# Side-chain changes at a nanobody interface with PqqD

The binder covers a β-strand near the C-terminal end of bacterial coenzyme PQQ synthesis protein D (PqqD), together with the neighbouring loops and short strands. It is a 120-residue nanobody (VHH).

Target sequence: MALFRSPPKKPTQPDRARARREFLALRPARNPRIEWSEIEGKAILQIPRANSWKVKIINVFFPVPEDKKVVLDAIGSHVWTRCDGANRIEDLSRELQREYKLGAREAELSLQQFFKDLGRRGYIGFAVEKKSVGT

Starting binder sequence: QVQLQESGGGLVQPGGSLRLSCAASGSSGSILQMGWYRQAPGKQREQVATISSGGNINYADSVKGRFTISRDNAKNTVYLQMNSLKPEDTAVYYCNALFYLSPLLFLISWGQGTQVTVSS

Predicted complex (target, then binder):
């Protein structure tokens, strides 16, 4: 017998704890199609726009937007260089706490926002092990 | 379907050299990045070197100048040339490969590892 549906409801303490553990276990990976370099401790990402210069030559009568550069700050650059598909977010959180003297909650929130933003833009994805997640 | 076969590990004296190989077999046309990682006893697995399909290479600071990662695209094989080996390089070395699955979702596959021991 299903209990009443009460509820969908507020996440319980165990539900929030499970969600946090799942987040910390994720393995972020840089999108390998994005070229990047590091200059003076900052990562500089070369984001392809719509067309390459080769397509521009073929379609010479239409303007082609320039490639976009994204410059990450010191903390973002640290995280970006560590996103190799194998490091867990938990490892990154510990590094931020140690290297930048962030509190644990502060480091986790920063990483949540960072990966939300970069994931939405397609700069970062997440790696899963073969045959472990229904692939 | 992709299988990674490491080789080249062994026992070597400090200052010596080893060359690790990792051959990818099976349906390997979608490999986007390969890399070498190591795990010493009692420590977490750490990146040693990665090489992307576009040629971007990244090394751990502890191995820069001593280790060189390279790739033979015709053989779907990645190599790690390890020179000037030190006892602290002792670890099991793992190859991995990152595959495109769907937008922003990647598969990572690991080899079984090969032991490298540097001792006098």
């Amino acid at each position: 017998m299903a209990l009443f549906r009460s509820p969908p409801k507020k996440p319980t303490q165990p539900d929030r704890a499970r969600a946090r553990r799942e987040f910390l276990a994720l393995r972020p990976a840089r999108n390998p199609r994005i070229e990047w370099s590091e200059i003076e401790g900052k990562a500089i990402l070369q984001i392809p726009r719509a067309n390459s210069w080769k397509v521009k030559i073929i379609n010479v009568f239409f303007p082609v937007p320039e490639d976009k550069k994204v410059v990450l700050d010191a903390i973002g650059s640290h995280v970006w260089t560590r996103c190799d598909g194998a490091n867990r977010i938990e490892d990154l959180s510990r590094e931020l706490q140690r290297e930048y003297k962030l509190g644990a909650r502060e480091a986790e929130l920063s990483l949540q926002q960072f990966f939300k933003d970069l994931g939405r833009r397609g700069y970062i994805g997440f790696a899963v092990e073969k045959k472990s997640v229904g692939t | 379907q992709v299988q990674l076969q490491e080789s080249g590990g062994g026992l070597v004296q400090p200052g010596g050299s080893l060359r690790l190989s990792c051959a990818a077999s099976g349906s390997s046309g979608s490999i986007l990045q390969m890399g070498w990682y190591r795990q010493a006893p009692g420590k977490q697995r750490e990146q040693v070197a990665t090489i992307s399909s576009g040629g971007n290479i990244n090394y751990a600071d502890s191995v820069k100048g001593r280790f060189t990662i390279s790739r033979d695209n015709a053989k779907n094989t990645v190599y790690l040339q390890m020179n000037s080996l030190k006892p602290e390089d002792t670890a099991v070395y793992y190859c991995n490969a990152l595959f495109y699955l769907s937008p922003l979702l990647f598969l990572i596959s690991w080899g079984q590892g090969t032991q490298v021991t540097v001792s006098s």

Numbering is sequential along each chain and does not follow an antibody scheme. Every structure, gain, loss and neutral effect described here is a computed estimate, not a measurement.

In the starting model, binder CDR3 residues Leu104, Phe106 and Ile108 form backbone hydrogen bonds with target Phe126 and Val128. Binder Gln33 and Tyr37 hydrogen-bond to target Asp84, and binder Asn56 to the backbone of target Trp36. Each mutant is made from, and compared with, the best design so far, called the template. All changes are in the binder.

## 1. p.Leu105Ala

The CDR3 change p.Leu105Ala is predicted to destabilize the complex. Leu105 only grazes target Phe126 and Val128, yet the alanine mutant cannot be placed reliably on the target. The leucine may support the shape of the loop, although its sparse contacts do not explain the result. The starting design remains the template.

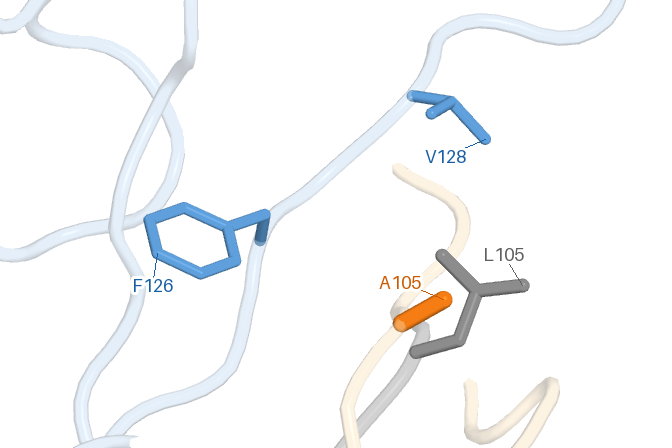
The p.Leu105Ala site near target Phe126 and Val128, with the old side chain in gray, the new one in orange and target residues in blue. Only one of the repeated predictions is pictured each time, with dashes for its possible hydrogen bonds; some don't hold up in repeat predictions, and the text doesn't count them.

## 2. p.Leu104Val and p.Ile108Val

Combining p.Leu104Val and p.Ile108Val in CDR3 gives a mutant that scores below the template and is dropped. Leu104 lies against target Gly122, and Ile108 against target Ala86, Ala127 and Glu129. With both shortened, no dependable binding arrangement emerges. Reduced nonpolar contact is a plausible cause, but this mutant cannot separate the two changes.

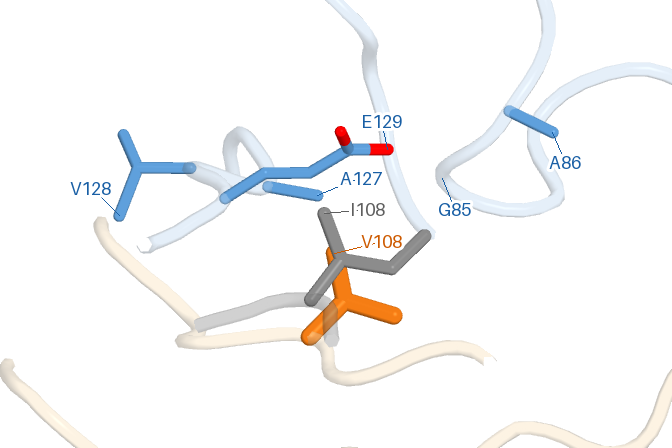
The p.Ile108Val site with target Gly85, Ala86 and Ala127 to Glu129.

## 3. p.Ser109Asp

Introducing p.Ser109Asp in CDR3 is expected to enhance affinity. The serine hardly reaches target Lys130, whereas the aspartate rests against it and forms a salt bridge. This charge pairing appears to outweigh the loss of a hydrogen bond between binder Trp110 and target Glu129. The mutant becomes the template.

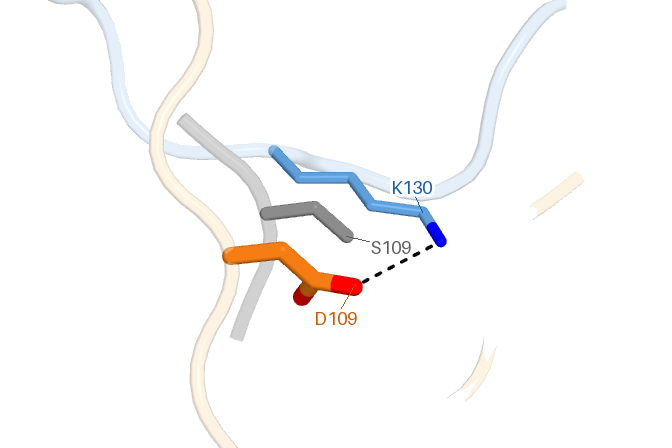
The p.Ser109Asp site beside target Lys130.

## 4. p.Asn58Ser and p.Ile108Leu

Together, p.Asn58Ser in CDR2 and p.Ile108Leu in CDR3 are predicted to stabilize the complex greatly. Ser58 gives up the asparagine's hydrogen bond to the backbone of target Thr81 and has no lasting contact of its own. Leu108 leaves target Gly85 and Ala127, but keeps the contacts with Ala86 and Glu129 and the backbone bonds to Val128 and Lys130.

Elsewhere, binder Leu98 now meets target Gly85, and binder Trp110 lies against target Glu129 and regains its hydrogen bond. The leucine's different branching may let these neighbours settle, but the gain belongs to the pair. Both changes enter the template.

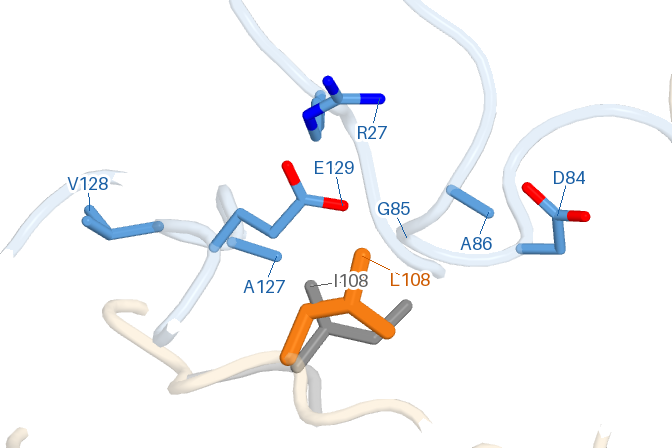
The p.Ile108Leu site with target Asp84 to Ala86 and Ala127 to Glu129.

## 5. p.Leu108Met

The p.Leu108Met mutant scores far below the template and is discarded. Methionine keeps the backbone bonds but exchanges contact with target Glu129 for Gly85. Binder Gln33 and Trp110 lose their hydrogen bonds to target Asp84 and Glu129, respectively, and binder Leu98 leaves target Gly85. A longer, unbranched side chain seems to disturb its neighbours even though it is similarly hydrophobic.

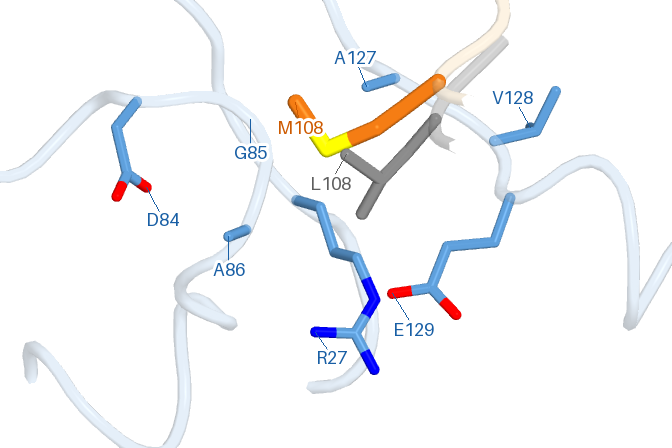
The p.Leu108Met site with target Asp84 to Ala86 and Ala127 to Glu129.

## 6. p.Asp109Asn

The change p.Asp109Asn is predicted to be harmful. Asparagine still touches target Lys130, but its neutral amide cannot form the salt bridge. Because the two side chains are nearly the same size, the comparison points to charge as the useful property. The template keeps Asp109.

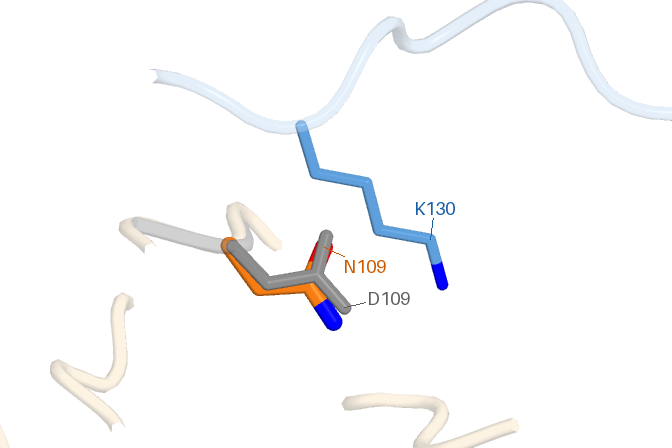
The p.Asp109Asn site beside target Lys130.

## 7. p.Asn56Phe

In CDR2, p.Asn56Phe is expected to reduce affinity sharply. Phenylalanine remains against target Trp36 but cannot reproduce the asparagine's hydrogen bond to that residue's backbone. Binder Leu98 also loses target Gly85. An aromatic contact appears to be a poor substitute for a polar bond here, and Asn56 is retained.

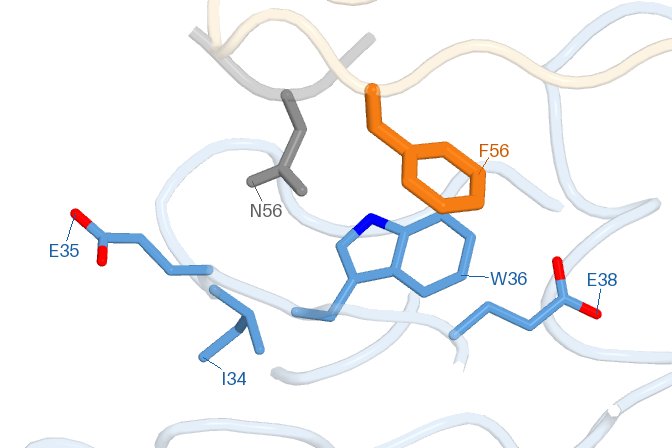
The p.Asn56Phe site with target Ile34, Glu35, Trp36 and Glu38.

## 8. p.Leu108Ile and p.Asp109Ser

The paired reversions p.Leu108Ile and p.Asp109Ser are predicted to destabilize the complex substantially. Ile108 regains target Ala127, but Ser109 forms no salt bridge and only brushes target Lys130. The contact between binder Leu98 and target Gly85 disappears. This mutant differs from the start only by Ser58, so that serine alone evidently does not preserve the accumulated gain. The template stands.

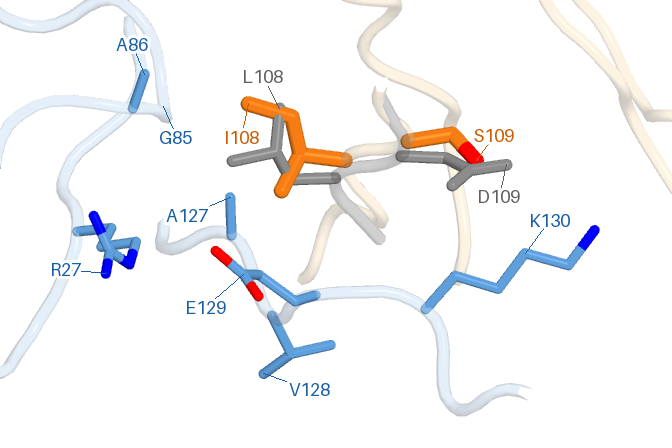
The p.Leu108Ile and p.Asp109Ser sites with target Gly85, Ala86 and Ala127 to Lys130.

## 9. p.Leu32Val

The CDR1 change p.Leu32Val is predicted to be harmless, scoring about level with the template. Valine, like leucine, rests on target Pro32. Binder Tyr100 joins it there, and binder Gln33 gains a hydrogen bond to target Arg30.

Against this, binder Arg45 approaches the like-charged target Arg27, binder Leu104 leaves target Gly122 and Gly125, and binder Trp110 loses its close fit against target Glu129. The gains and losses may cancel. The template keeps Leu32.

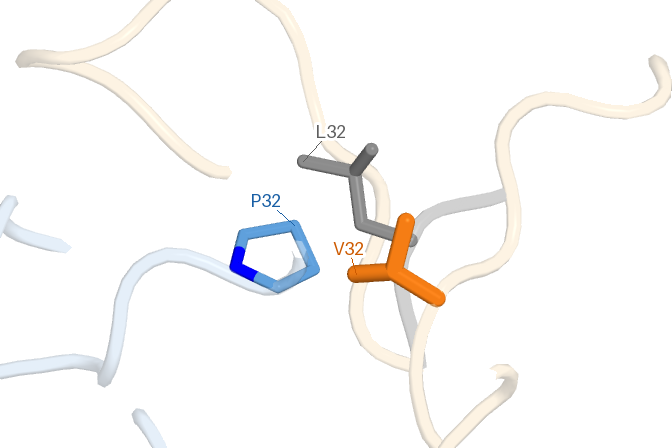
The binder's p.Leu32Val site beside target Pro32.

## 10. p.Leu107Glu

Placing an acid in CDR3 with p.Leu107Glu is predicted to be very harmful. Both side chains touch target Lys130, but the glutamate forms no salt bridge with it, and binder Leu98 loses target Gly85. The change probably replaces useful nonpolar surface with an unpaired charge. Proximity to a lysine is not enough to favor an acidic residue, and Leu107 stays.

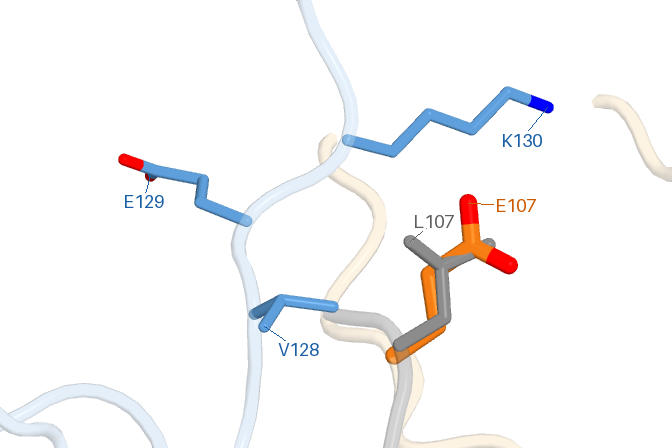
The p.Leu107Glu site with target Val128, Glu129 and Lys130.

## 11. p.Leu104Phe and p.Asp109Ser

The mutant carrying p.Leu104Phe and p.Asp109Ser scores far below the template. Phe104 keeps the backbone bond to target Phe126 and the contact with Gly122, but loses Gly125. Ser109 has no persistent contact with the target. Losing the salt bridge to target Lys130 probably contributes, so the cost of the phenylalanine itself is uncertain. Neither change is kept.

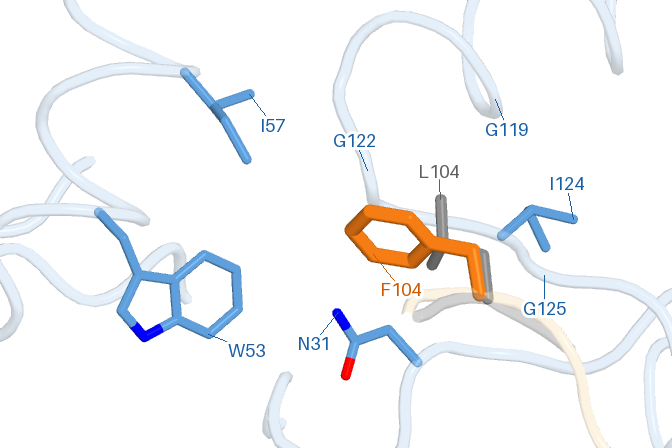
The p.Leu104Phe site with target Asn31, Gly119, Gly122, Ile124 and Gly125.

## 12. p.Asn56Ile and p.Leu104Val

A large reduction in affinity is expected when p.Asn56Ile accompanies p.Leu104Val. Ile56 touches target Glu35 instead of Trp36 and lacks the asparagine's hydrogen bond. Val104 keeps its backbone bond to target Phe126 but loses Gly122 and Gly125, while binder Leu98 leaves target Gly85. Separate parts of the interface are affected at once, which obscures each change's share. The template is unchanged.

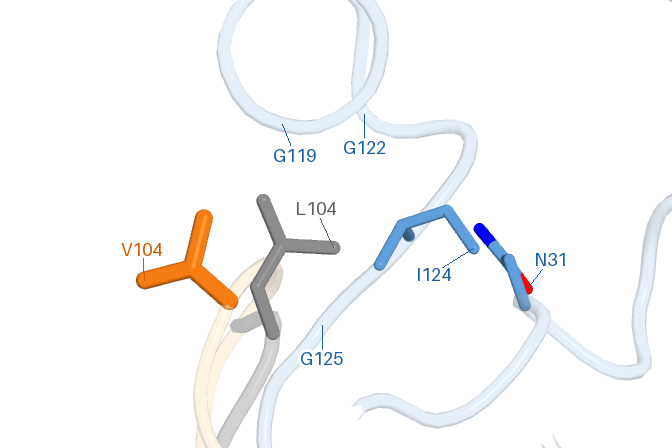
The p.Leu104Val site with target Asn31, Gly119, Gly122, Ile124 and Gly125.

## 13. p.Asn56Ile

On its own, p.Asn56Ile is predicted to destabilize the complex, though less than the preceding pair. Isoleucine again trades the contact and hydrogen bond with target Trp36 for contact with Glu35. Both hydrophobic replacements lose this bond and score lower, suggesting that the site needs a polar group. Asn56 remains in the template.

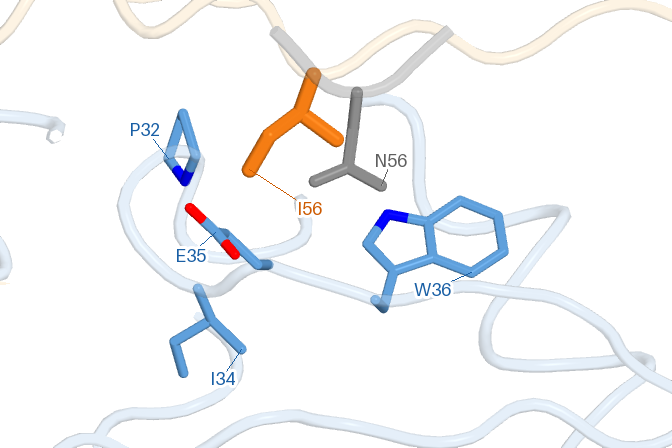
The p.Asn56Ile site with target Pro32, Ile34, Glu35 and Trp36.

## 14. p.Leu108His

With p.Leu108His, the design scores far below the template and is set aside. Leucine fits against target Ala86 and Glu129 while its backbone pairs with Val128 and Lys130. The histidine mutant has no reliable modelled position, so its contacts cannot be compared. A rigid, polar ring may be ill suited to this closely fitted site.

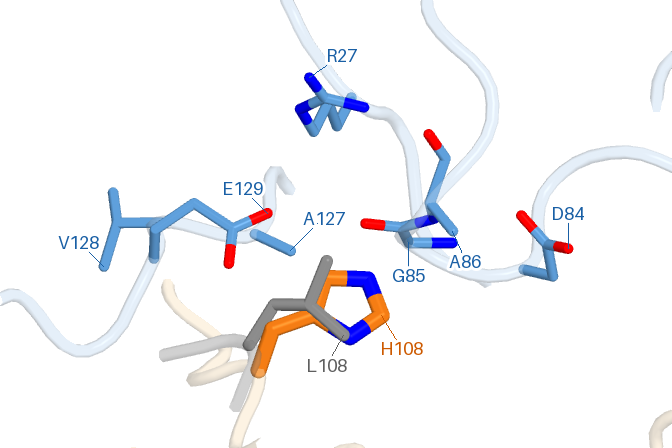
The p.Leu108His site with target Asp84 to Ala86 and Ala127 to Glu129.

## 15. p.Leu98Phe and p.Leu108Ile

The CDR3 changes p.Leu98Phe and p.Leu108Ile are jointly predicted to be very harmful. In the template, the two leucines cover the adjacent target residues Gly85 and Ala86. The mutant's placement is too uncertain to assign contacts. A bulkier ring and altered branching could each spoil the fit, and their effects are not separable here. Both leucines are kept.

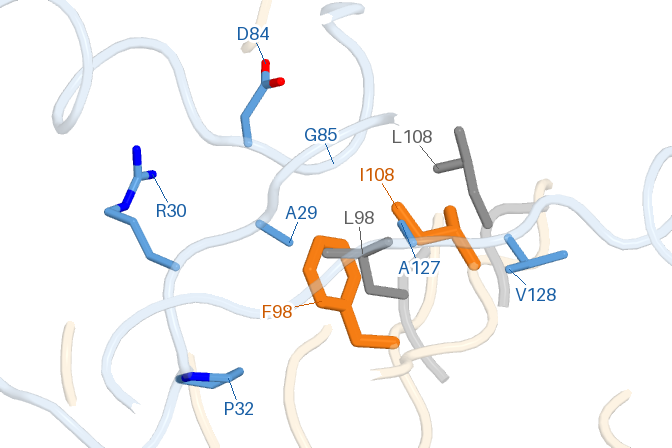
The p.Leu98Phe and p.Leu108Ile sites with target Ala29, Arg30, Pro32, Asp84, Gly85, Ala127 and Val128.

## 16. p.Leu104Val

Alone, p.Leu104Val is expected to reduce affinity. The backbone bond to target Phe126 survives, but the contacts with Gly122 and Gly125 do not, and a new contact between binder Leu105 and target Val128 fails to compensate. Glycines have no side chain to bridge the gap, so leucine's extra reach probably matters. The template retains Leu104.

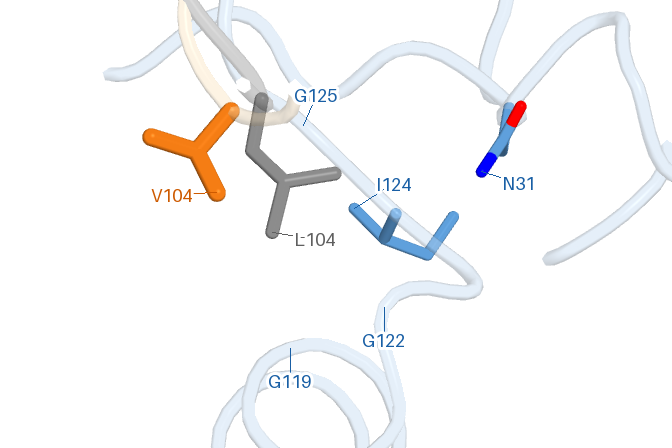
The p.Leu104Val site with target Asn31, Gly119, Gly122, Ile124 and Gly125.

## 17. p.Leu32Ala

The CDR1 change p.Leu32Ala is predicted to stabilize the complex markedly. Alanine makes only marginal contact with target Pro32, while binder Tyr100 comes to rest on that proline and binder Asn56 adds contact with target Glu35.

The neutral valine mutant also recruits Tyr100, so that contact alone does not explain the gain. Alanine may make room for its neighbours without the offsetting losses seen with valine. This mutant becomes the template.

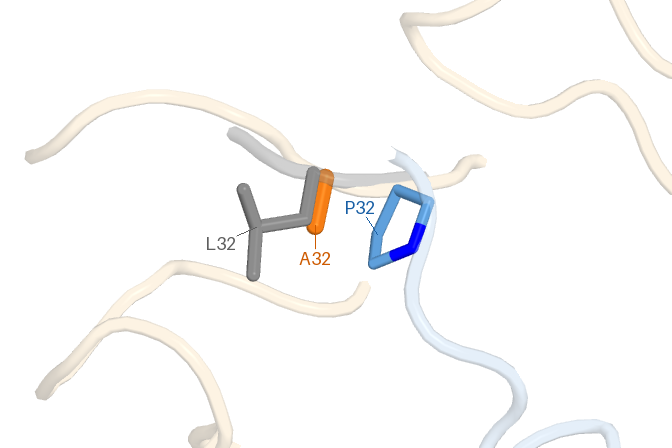
The binder's p.Leu32Ala site beside target Pro32.

## Final design and target preferences

The best design carries p.Leu32Ala, p.Asn58Ser, p.Ile108Leu and p.Ser109Asp. It scores far above the start, and its interface is predicted with confidence.

Final binder sequence: QVQLQESGGGLVQPGGSLRLSCAASGSSGSIAQMGWYRQAPGKQREQVATISSGGNISYADSVKGRFTISRDNAKNTVYLQMNSLKPEDTAVYYCNALFYLSPLLFLLDWGQGTQVTVSS

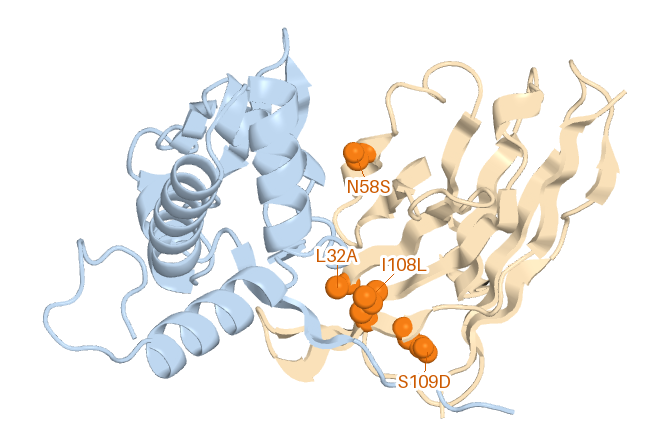
The whole final complex, with the target in pale blue, the binder in pale orange and side chains that differ from the start as orange spheres.

The predictions favor a CDR3 whose backbone pairs with target Phe126, Val128 and Lys130, supported by well-fitted nonpolar side chains. On the binder, these are Leu104 over target Gly122 and Gly125, Leu108 against target Ala86 and Glu129, and Leu107 along target Lys130. Binder Leu105 is preferred to alanine despite its limited contact. Binder Leu98 covers target Gly85 and binder Phe106 spans target Ala29, Pro32, Gly125 and Ala127, though neither is changed in isolation.

Around this core, the models favor an acid at binder position 109 for target Lys130, asparagine at 56 for the backbone of target Trp36, and a very small side chain at 32 beside target Pro32. Binder Gln33 and Tyr37 hydrogen-bond to target Asp84, and binder Trp110 to target Glu129. Binder Ser58 touches target Trp36 in the final model, but its own contribution is unresolved.

The predictions argue against hydrophobic replacements at binder position 56, valine at 104, glutamate at 107, methionine or histidine at 108, and removal of the charge at 109.